A binder for this site on a bacterial type II toxin of the RelE/ParE family has to satisfy different chemistries at once. An aspartate-rich N-terminal loop and a partly acidic helix offer charges and hydrogen bonds, while a neighbouring loop presents leucine, methionine and proline. Covering the nonpolar groups is favorable, but covering a polar group carries a cost unless it gains a partner to replace water.

Target sequence: MMDDQKRVTVAFYRTNLGREPVREWLKALDPADRKIVGDDLQTLEYGWPLGMPLCRAIRSHKGLWEVRSNLSSGRIARVLFCMVGGRMVLLHAFIKKTQKTPDHELNVAAKRMKGEKDD

Starting minibinder, 70 residues: EYDLEKLIKKFKSKKKFELMFKYVARQLKIHKGVKEEDGIDIAYKIFLKAAREGLSIGKVVEKLWELVEQ

Structure prediction before any mutation:
């Protein structure tokens, strides 16, 4: 029996005004980098749970996870997500500009995650 | 050249294996600074060894992390 089912499914966080920030972020990437990030997300859809180097939990915010993609430029794209009922809800995305993840990026994702986990 | 169908049968996975194989080969290329074809060759040998030892596809990714973060 082949094990070819998705373990989880990507979903995009949607704002109250109907925007999907991570989808817009992905569309703004050049095609090569968009494919890299897309392939990494799909790998996680079929392989969840997976750890580093692809994915890690955010220790400071319970329930928050990060996908890490090595872009063609050598920089690392980071997509923050949470899990809701078998859905990987993509909350916020950015490209690392410093050695640390800025608190702002984490705070944006955490606020969005709270909205996804409330009824 | 590479018998990927044999590996697919051994892991009982086509889609998951293909995605993970591509991912591992790309990480090897990036982190070892080798040509694309060399990354593919190393990945094949890694997955072939894992299949022979009865290891899961997910275990290969764990071993990859140990190799690239040392």
């Amino acid at each position: 029996m082949m094990d070819d089912q998705k373990r989880v499914t990507v979903a995009f966080y949607r704002t109250n005004l109907g925007r999907e920030p991570v989808r817009e972020w992905l569309k703004a990437l050049d095609p090569a980098d968009r494919k890299i990030v897309g392939d990494d997300l799909q790998t996680l859809e079929y392989g969840w749970p997976l750890g580093m180097p692809l994915c890690r939990a955010i220790r400071s915010h319970k329930g928050l996870w990060e996908v890490r993609s090595n872009l063609s430029s050598g920089r690392i794209a980071r997509v923050l997500f949470c899990m809701v009922g078998g859905r990987m809800v993509l909350l916020h995305a950015f490209i690392k500009k410093t050695q640390k993840t800025p608190d702002h990026e984490l705070n944006v994702a955490a606020k969005r995650m709270k909205g996804e986990k409330d009824d | 050249e590479y018998d990927l169908e044999k590996l697919i049968k051994k892991f009982k996975s086509k889609k998951k294996f293909e995605l993970m194989f591509k991912y591992v080969a790309r990480q090897l290329k990036i982190h070892k600074g080798v040509k694309e074809e060399d990354g593919i060759d190393i990945a094949y040998k890694i997955f072939l060894k894992a299949a022979r030892e009865g290891l899961s596809i997910g275990k290969v990714v764990e071993k990859l992390w140990e190799l690239v973060e040392q």

All structures and binding outcomes here come from computation, not measurement. Each trial makes replacements in the parent, meaning the best binder so far, and is judged against it.

## Trial 1: R26Q

R26, on the binder's helix 2, forms a salt bridge with target D40 and a hydrogen bond to the backbone of target N70. What R26Q produces is weaker predicted binding. Glutamine holds no lasting contact, probably because it lacks arginine's reach and charge. The parent stays.

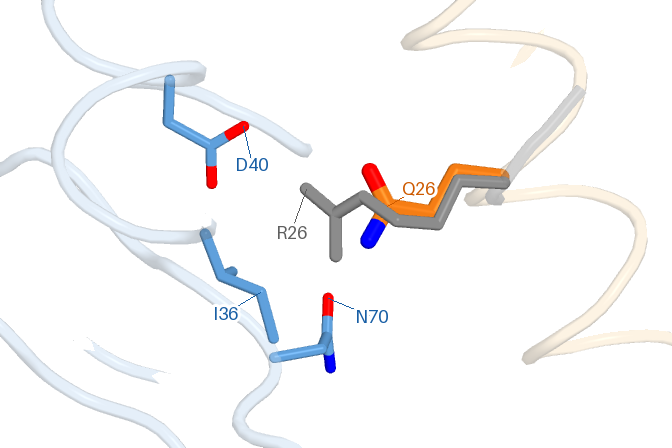
R26Q near target I36, D40 and N70, with the old side chain gray, the new one orange and target residues blue. Only one of the repeated predictions is pictured each time, with dashes for its possible hydrogen bonds; the discussion ignores those that don't recur across predictions.

## Trial 2: K14L and K15E

Both lysines begin helix 2 and hydrogen-bond through their backbones to target D4; K15 also rests against D4 and target Y46. The double mutation severely compromises predicted affinity, and the variant cannot be placed reliably on the target. Glutamate beside an aspartate may be repelled, though the two replacements cannot be separated here.

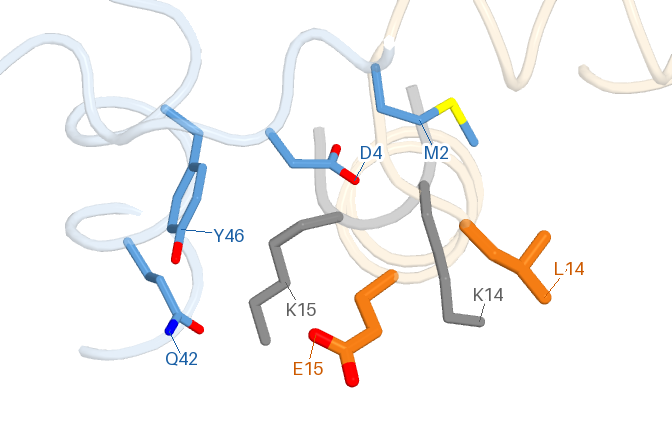
K14L and K15E, laid onto the parent's pose, near target M2, D4, Q42 and Y46.

## Trial 3: K15R

K15R changes only the lysine lying against target D4 and Y46. Given this replacement, the variant is expected to fall short of the parent. Arginine gains a salt bridge with target D3 and hydrogen bonds to the backbones of target Q5 and Y46, but gives up D4 and approaches the target's positive R7. Binder V61 also leaves target L50. The original fit seems worth more than the new bonds.

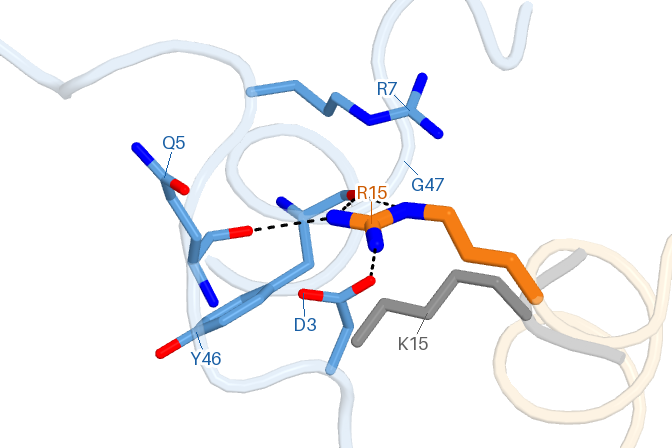
K15R, with the parent laid onto the new pose, near target D3, Q5, R7, Y46 and G47.

## Trial 4: G58N

G58, in helix 4, has no persistent contact with the target. In the prediction, the binder bearing G58N outperforms the parent by a wide margin. Asparagine hydrogen-bonds to the backbone of target G47 and P49 and lies against target L50. Its short amide apparently suits the exposed backbone there, adding an anchor where glycine offered none. This variant becomes the parent.

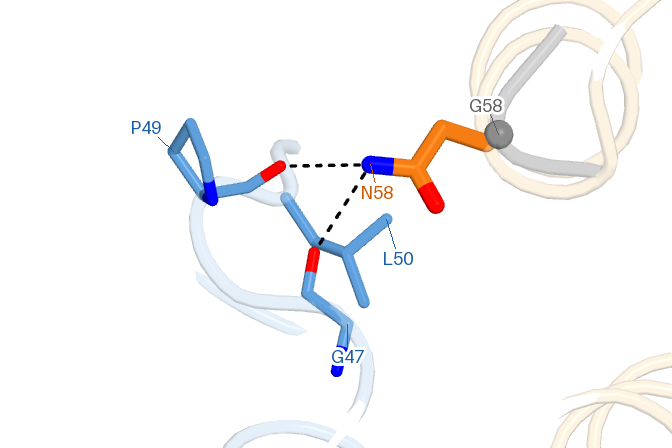
G58N near target G47, P49 and L50.

## Trial 5: K12G

K12, in the loop before helix 2, only grazes target M1, M2 and D3 in this parent. Set against the parent, the K12G variant shows far inferior computed binding. Glycine loses touch with the target, and binder R26 trades target I36 and N70 for D40. A more flexible loop might be responsible, but such faint original contacts do not explain so large a loss.

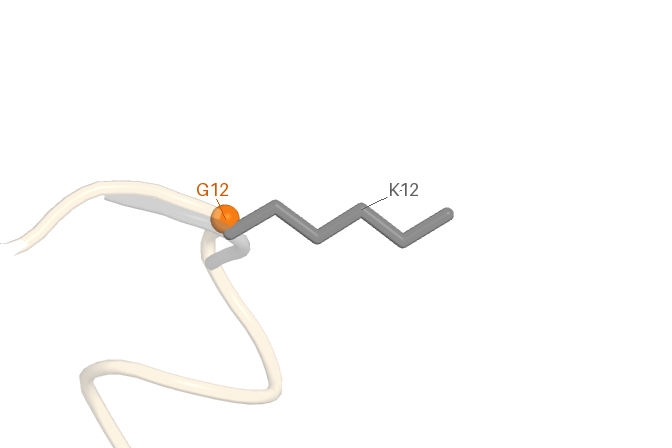
K12G, with the parent laid onto the new pose and no target residue close enough to draw.

## Trial 6: R26Q

R26Q is now tried in the parent carrying N58, where R26 lies against target I36 and hydrogen-bonds to the backbone of target N70. What it produces is much weaker predicted binding. Glutamine again finds no partner, and binder S13 loses its hydrogen bond to target D4. Since this parent lacks the D40 salt bridge, arginine's value probably includes its length and hydrogen bonding as well as its charge.

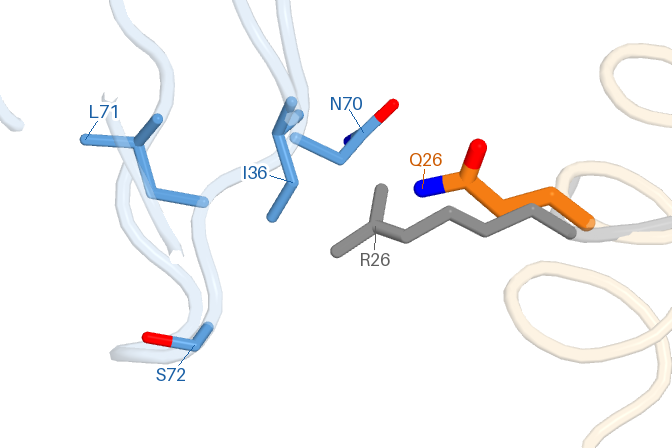
R26Q near target I36, N70, L71 and S72.

## Trial 7: Y23L

Y23, in the middle of helix 2, nestles against target D40, P53 and L54 and hydrogen-bonds to the L54 backbone. The Y23L mutation sharply compromises modelled affinity. Leucine retains only the nonpolar contact with L54, and binder N58 slips off target L50. This partly polar spot seems to need tyrosine's combination of a flat ring and a hydroxyl.

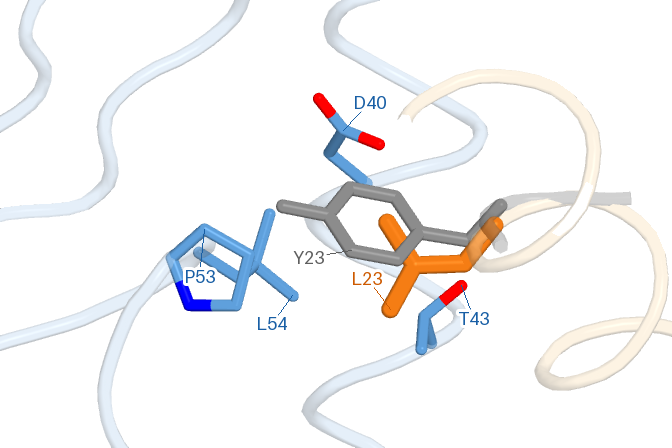
Y23L near target D40, T43, P53 and L54.

## Trial 8: R26G and Q27N

On helix 2, R26 touches target I36 and the N70 backbone, while Q27 also hydrogen-bonds to N70. Given R26G and Q27N, the variant is expected to fall far short of the parent. G26 contacts nothing, N27 just brushes target M52 and P53, and the binder settles differently, losing its hold on target M2 and its M20 contact with target L50. Shorter residues likely cannot reach N70, although the share due to Q27N is unknown.

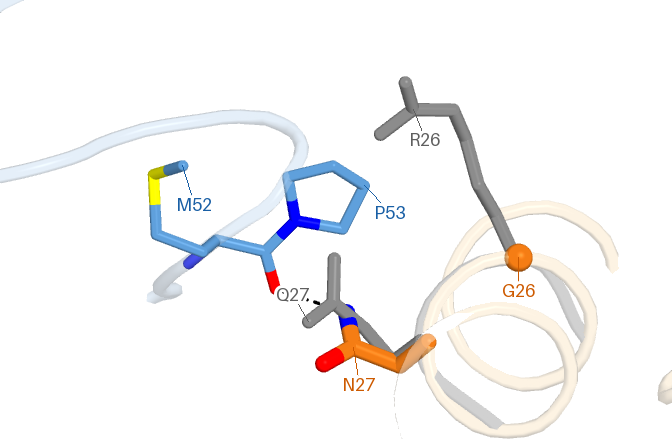
R26G and Q27N, with the parent laid onto the new pose, near target M52 and P53.

## Trial 9: I8T

I8, on helix 1, makes a nonpolar contact with target M2. The binder bearing I8T is predicted to underperform the parent badly. Threonine loses M2, binder R26 swings from target I36 and N70 to D40, and binder N58 loses its bond to target G47. A smaller, more polar residue presumably covers methionine poorly, and the disturbance appears to spread across the interface.

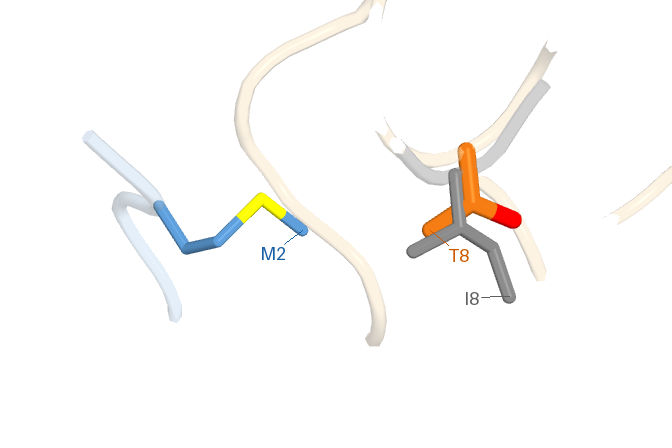
I8T near target M2.

## Trial 10: K15G and Y23W

K15 contacts target D4 and Y46, and Y23 sits among target D40, P53 and L54. When the variant with K15G and Y23W is set against the parent, its predicted binding is far inferior, and no dependable bound arrangement emerges. Glycine removes a packing side chain, while tryptophan adds bulk and lacks the hydroxyl; either or both could be responsible.

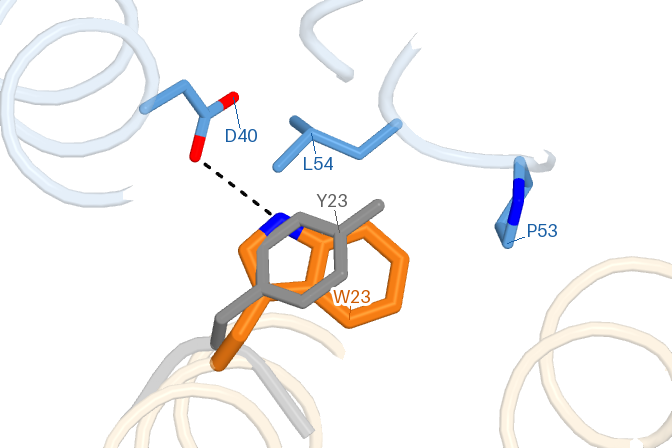
Y23W near target D40, P53 and L54.

## Trial 11: K12G and N58G

K12 lightly touches the target's N-terminus, and N58 engages target G47, P49 and L50. What K12G and N58G produce is much weaker modelled binding. G12 skims target M2 and D3, and G58 skims L50 without the asparagine's hydrogen bonds. This agrees with trials 4 and 5, where glycine is the poorer residue at each position separately.

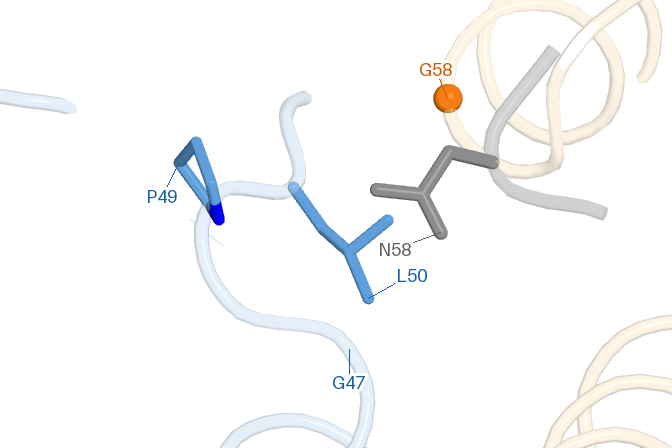
N58G near target G47, P49 and L50.

## Trial 12: K16F

K16, early in helix 2, leans on target Y46 and sits near the similarly charged target R7. The K16F mutation greatly compromises predicted affinity. Phenylalanine contacts target Y46 and G47, but binder N58 loses its bond to G47, binder M20 leaves target L50, and binder R26 exchanges target N70 for D40. The rigid ring may crowd its neighbours, outweighing any relief from charge repulsion.

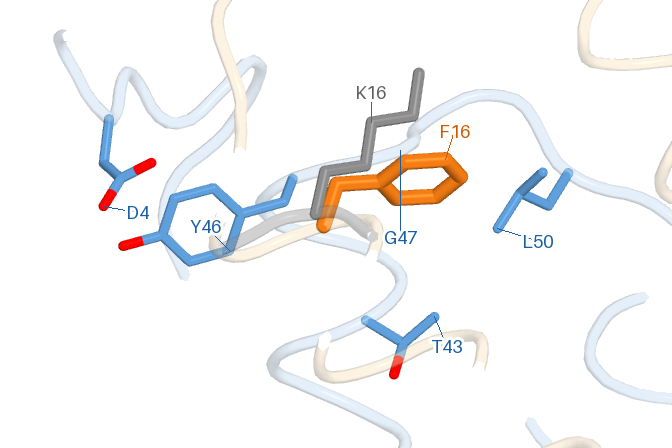
K16F near target D4, T43, Y46, G47 and L50.

## Trial 13: K12E and L64V

K12 grazes target M1 to D3, while L64, on helix 4, rests on target P53. Given K12E and L64V, the variant is expected to fall well short of the parent, and its position on the target is uncertain. Glutamate could be repelled by the acidic N-terminal loop, and valine may be too short for P53, but neither is tested alone.

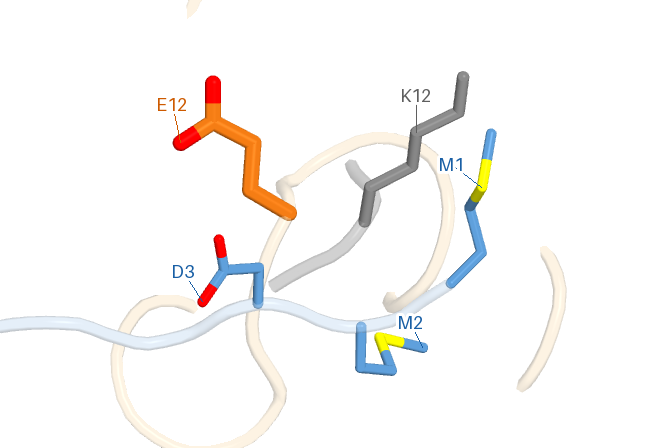
K12E, laid onto the parent's pose, near target M1, M2 and D3.

## Trial 14: E53K and L55E

Neither E53, in the binder's helix 3, nor L55, in the following loop, stays in contact with the target. The binder bearing E53K and L55E outperforms the parent in predicted binding. The new residues also remain clear of the target, so direct contacts do not explain the gain. A slightly more positive net charge or a better-set helix 4 might contribute. Both replacements enter the new parent.

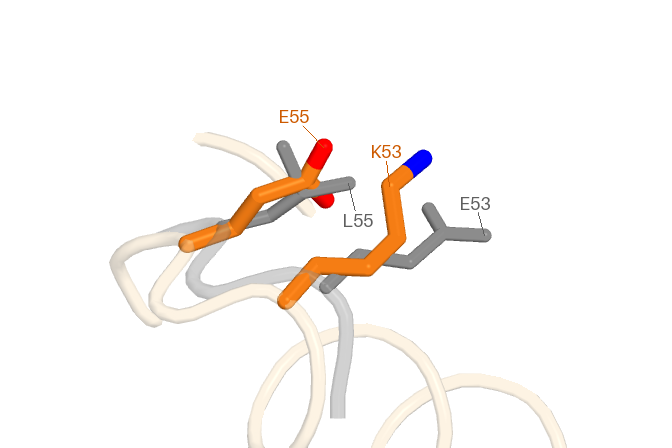
E53K and L55E, with no target residue close enough to draw.

## Trial 15: K12G and M20I

In this parent, K12 forms a main-chain hydrogen bond with the backbone of target D3, and M20, on helix 2, spans target T43 and L50. Set against the parent, the variant with K12G and M20I has inferior computed binding. G12 merely brushes target M2, and I20 keeps L50 but loses T43, while binder K16 picks up target G47. Branched isoleucine may lack methionine's reach, though K12G could also account for the decline.

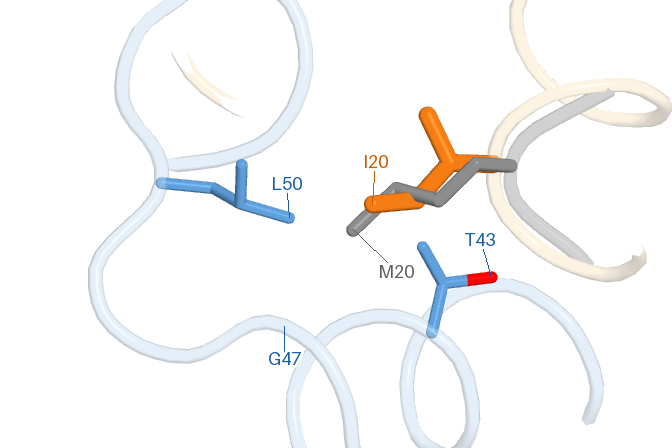
M20I near target T43, G47 and L50.

## Trial 16: I8F and L19M

I8 touches target M2, and L19, on helix 2, fits against target Q42, T43 and Y46. What I8F and L19M produce is weaker predicted binding. Phenylalanine keeps M2, while methionine exchanges Y46 for target D39, and binder M20 gains target G47. Swapping an aromatic neighbour for a carboxylate is plausibly a poor trade for a nonpolar residue, but the larger F8 may also matter.

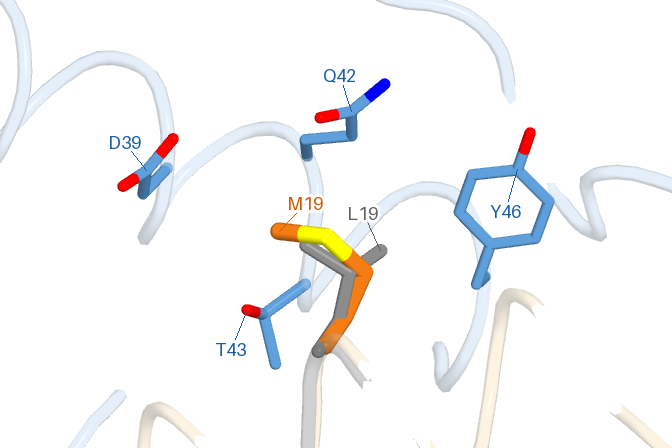
L19M near target D39, Q42, T43 and Y46.

## Trial 17: K12G and I57L

K12 has its backbone bond to target D3, whereas I57, on helix 4, makes no regular target contact. This double mutation leaves predicted affinity about the same. G12 only grazes D3 and L57 remains out of contact. Binder I8 and M20 lose target M2 and L50 respectively, but binder E62 gains contacts with target L50 and G51, including a hydrogen bond to the G51 backbone. These changes may offset one another, so the cost of K12G seems to depend on context. The parent is kept.

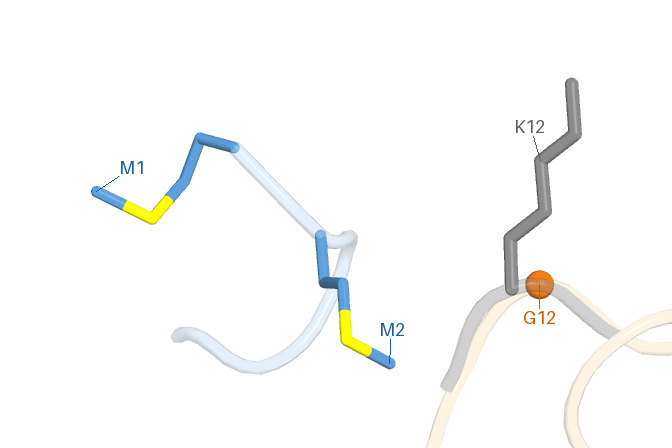
K12G near target M1 and M2.

## What the target wants

The best design is the trial 14 variant, carrying E53K, L55E and G58N. It is predicted to bind far better than the start, with a confidently modelled interface.

Final sequence: EYDLEKLIKKFKSKKKFELMFKYVARQLKIHKGVKEEDGIDIAYKIFLKAARKGESINKVVEKLWELVEQ

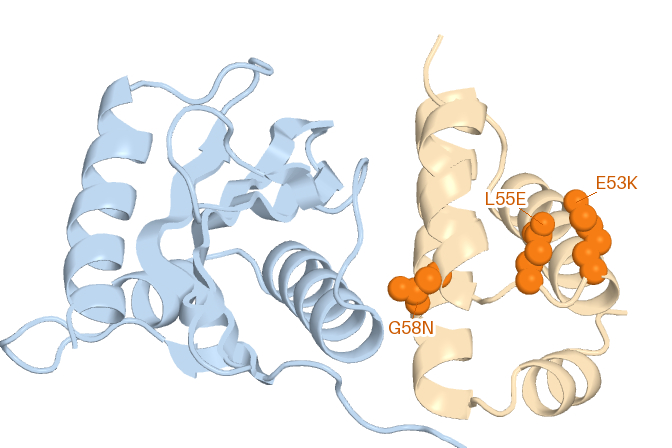
The final complex, with the target pale blue, the binder pale orange and side chains that differ from the start as orange spheres.

The predictions favor keeping the binder's helix 2 as the backbone of the interface: lysine at 15 beside target D4 and Y46, tyrosine at 23 for target D40, P53 and L54, and a long arginine at 26 reaching target N70. At the edges, they favor isoleucine at 8 against target M2 and asparagine at 58 to bond with the backbone of target G47 and P49, the clearest improvement found.

Binder L19, M20, V61, L64 and W65 supply nonpolar cover from the target's helix to its L50–P53 loop, though none is varied alone. K53 and E55 are favored as a pair, for uncertain reasons.

The predictions disfavor shortening binder residues 8, 23 or 26, and placing arginine at 15 or phenylalanine at 16. Glycine at 12 is risky, and so, on evidence from double replacements only, is glutamate at 12 or 15, facing the target's acidic N-terminal loop.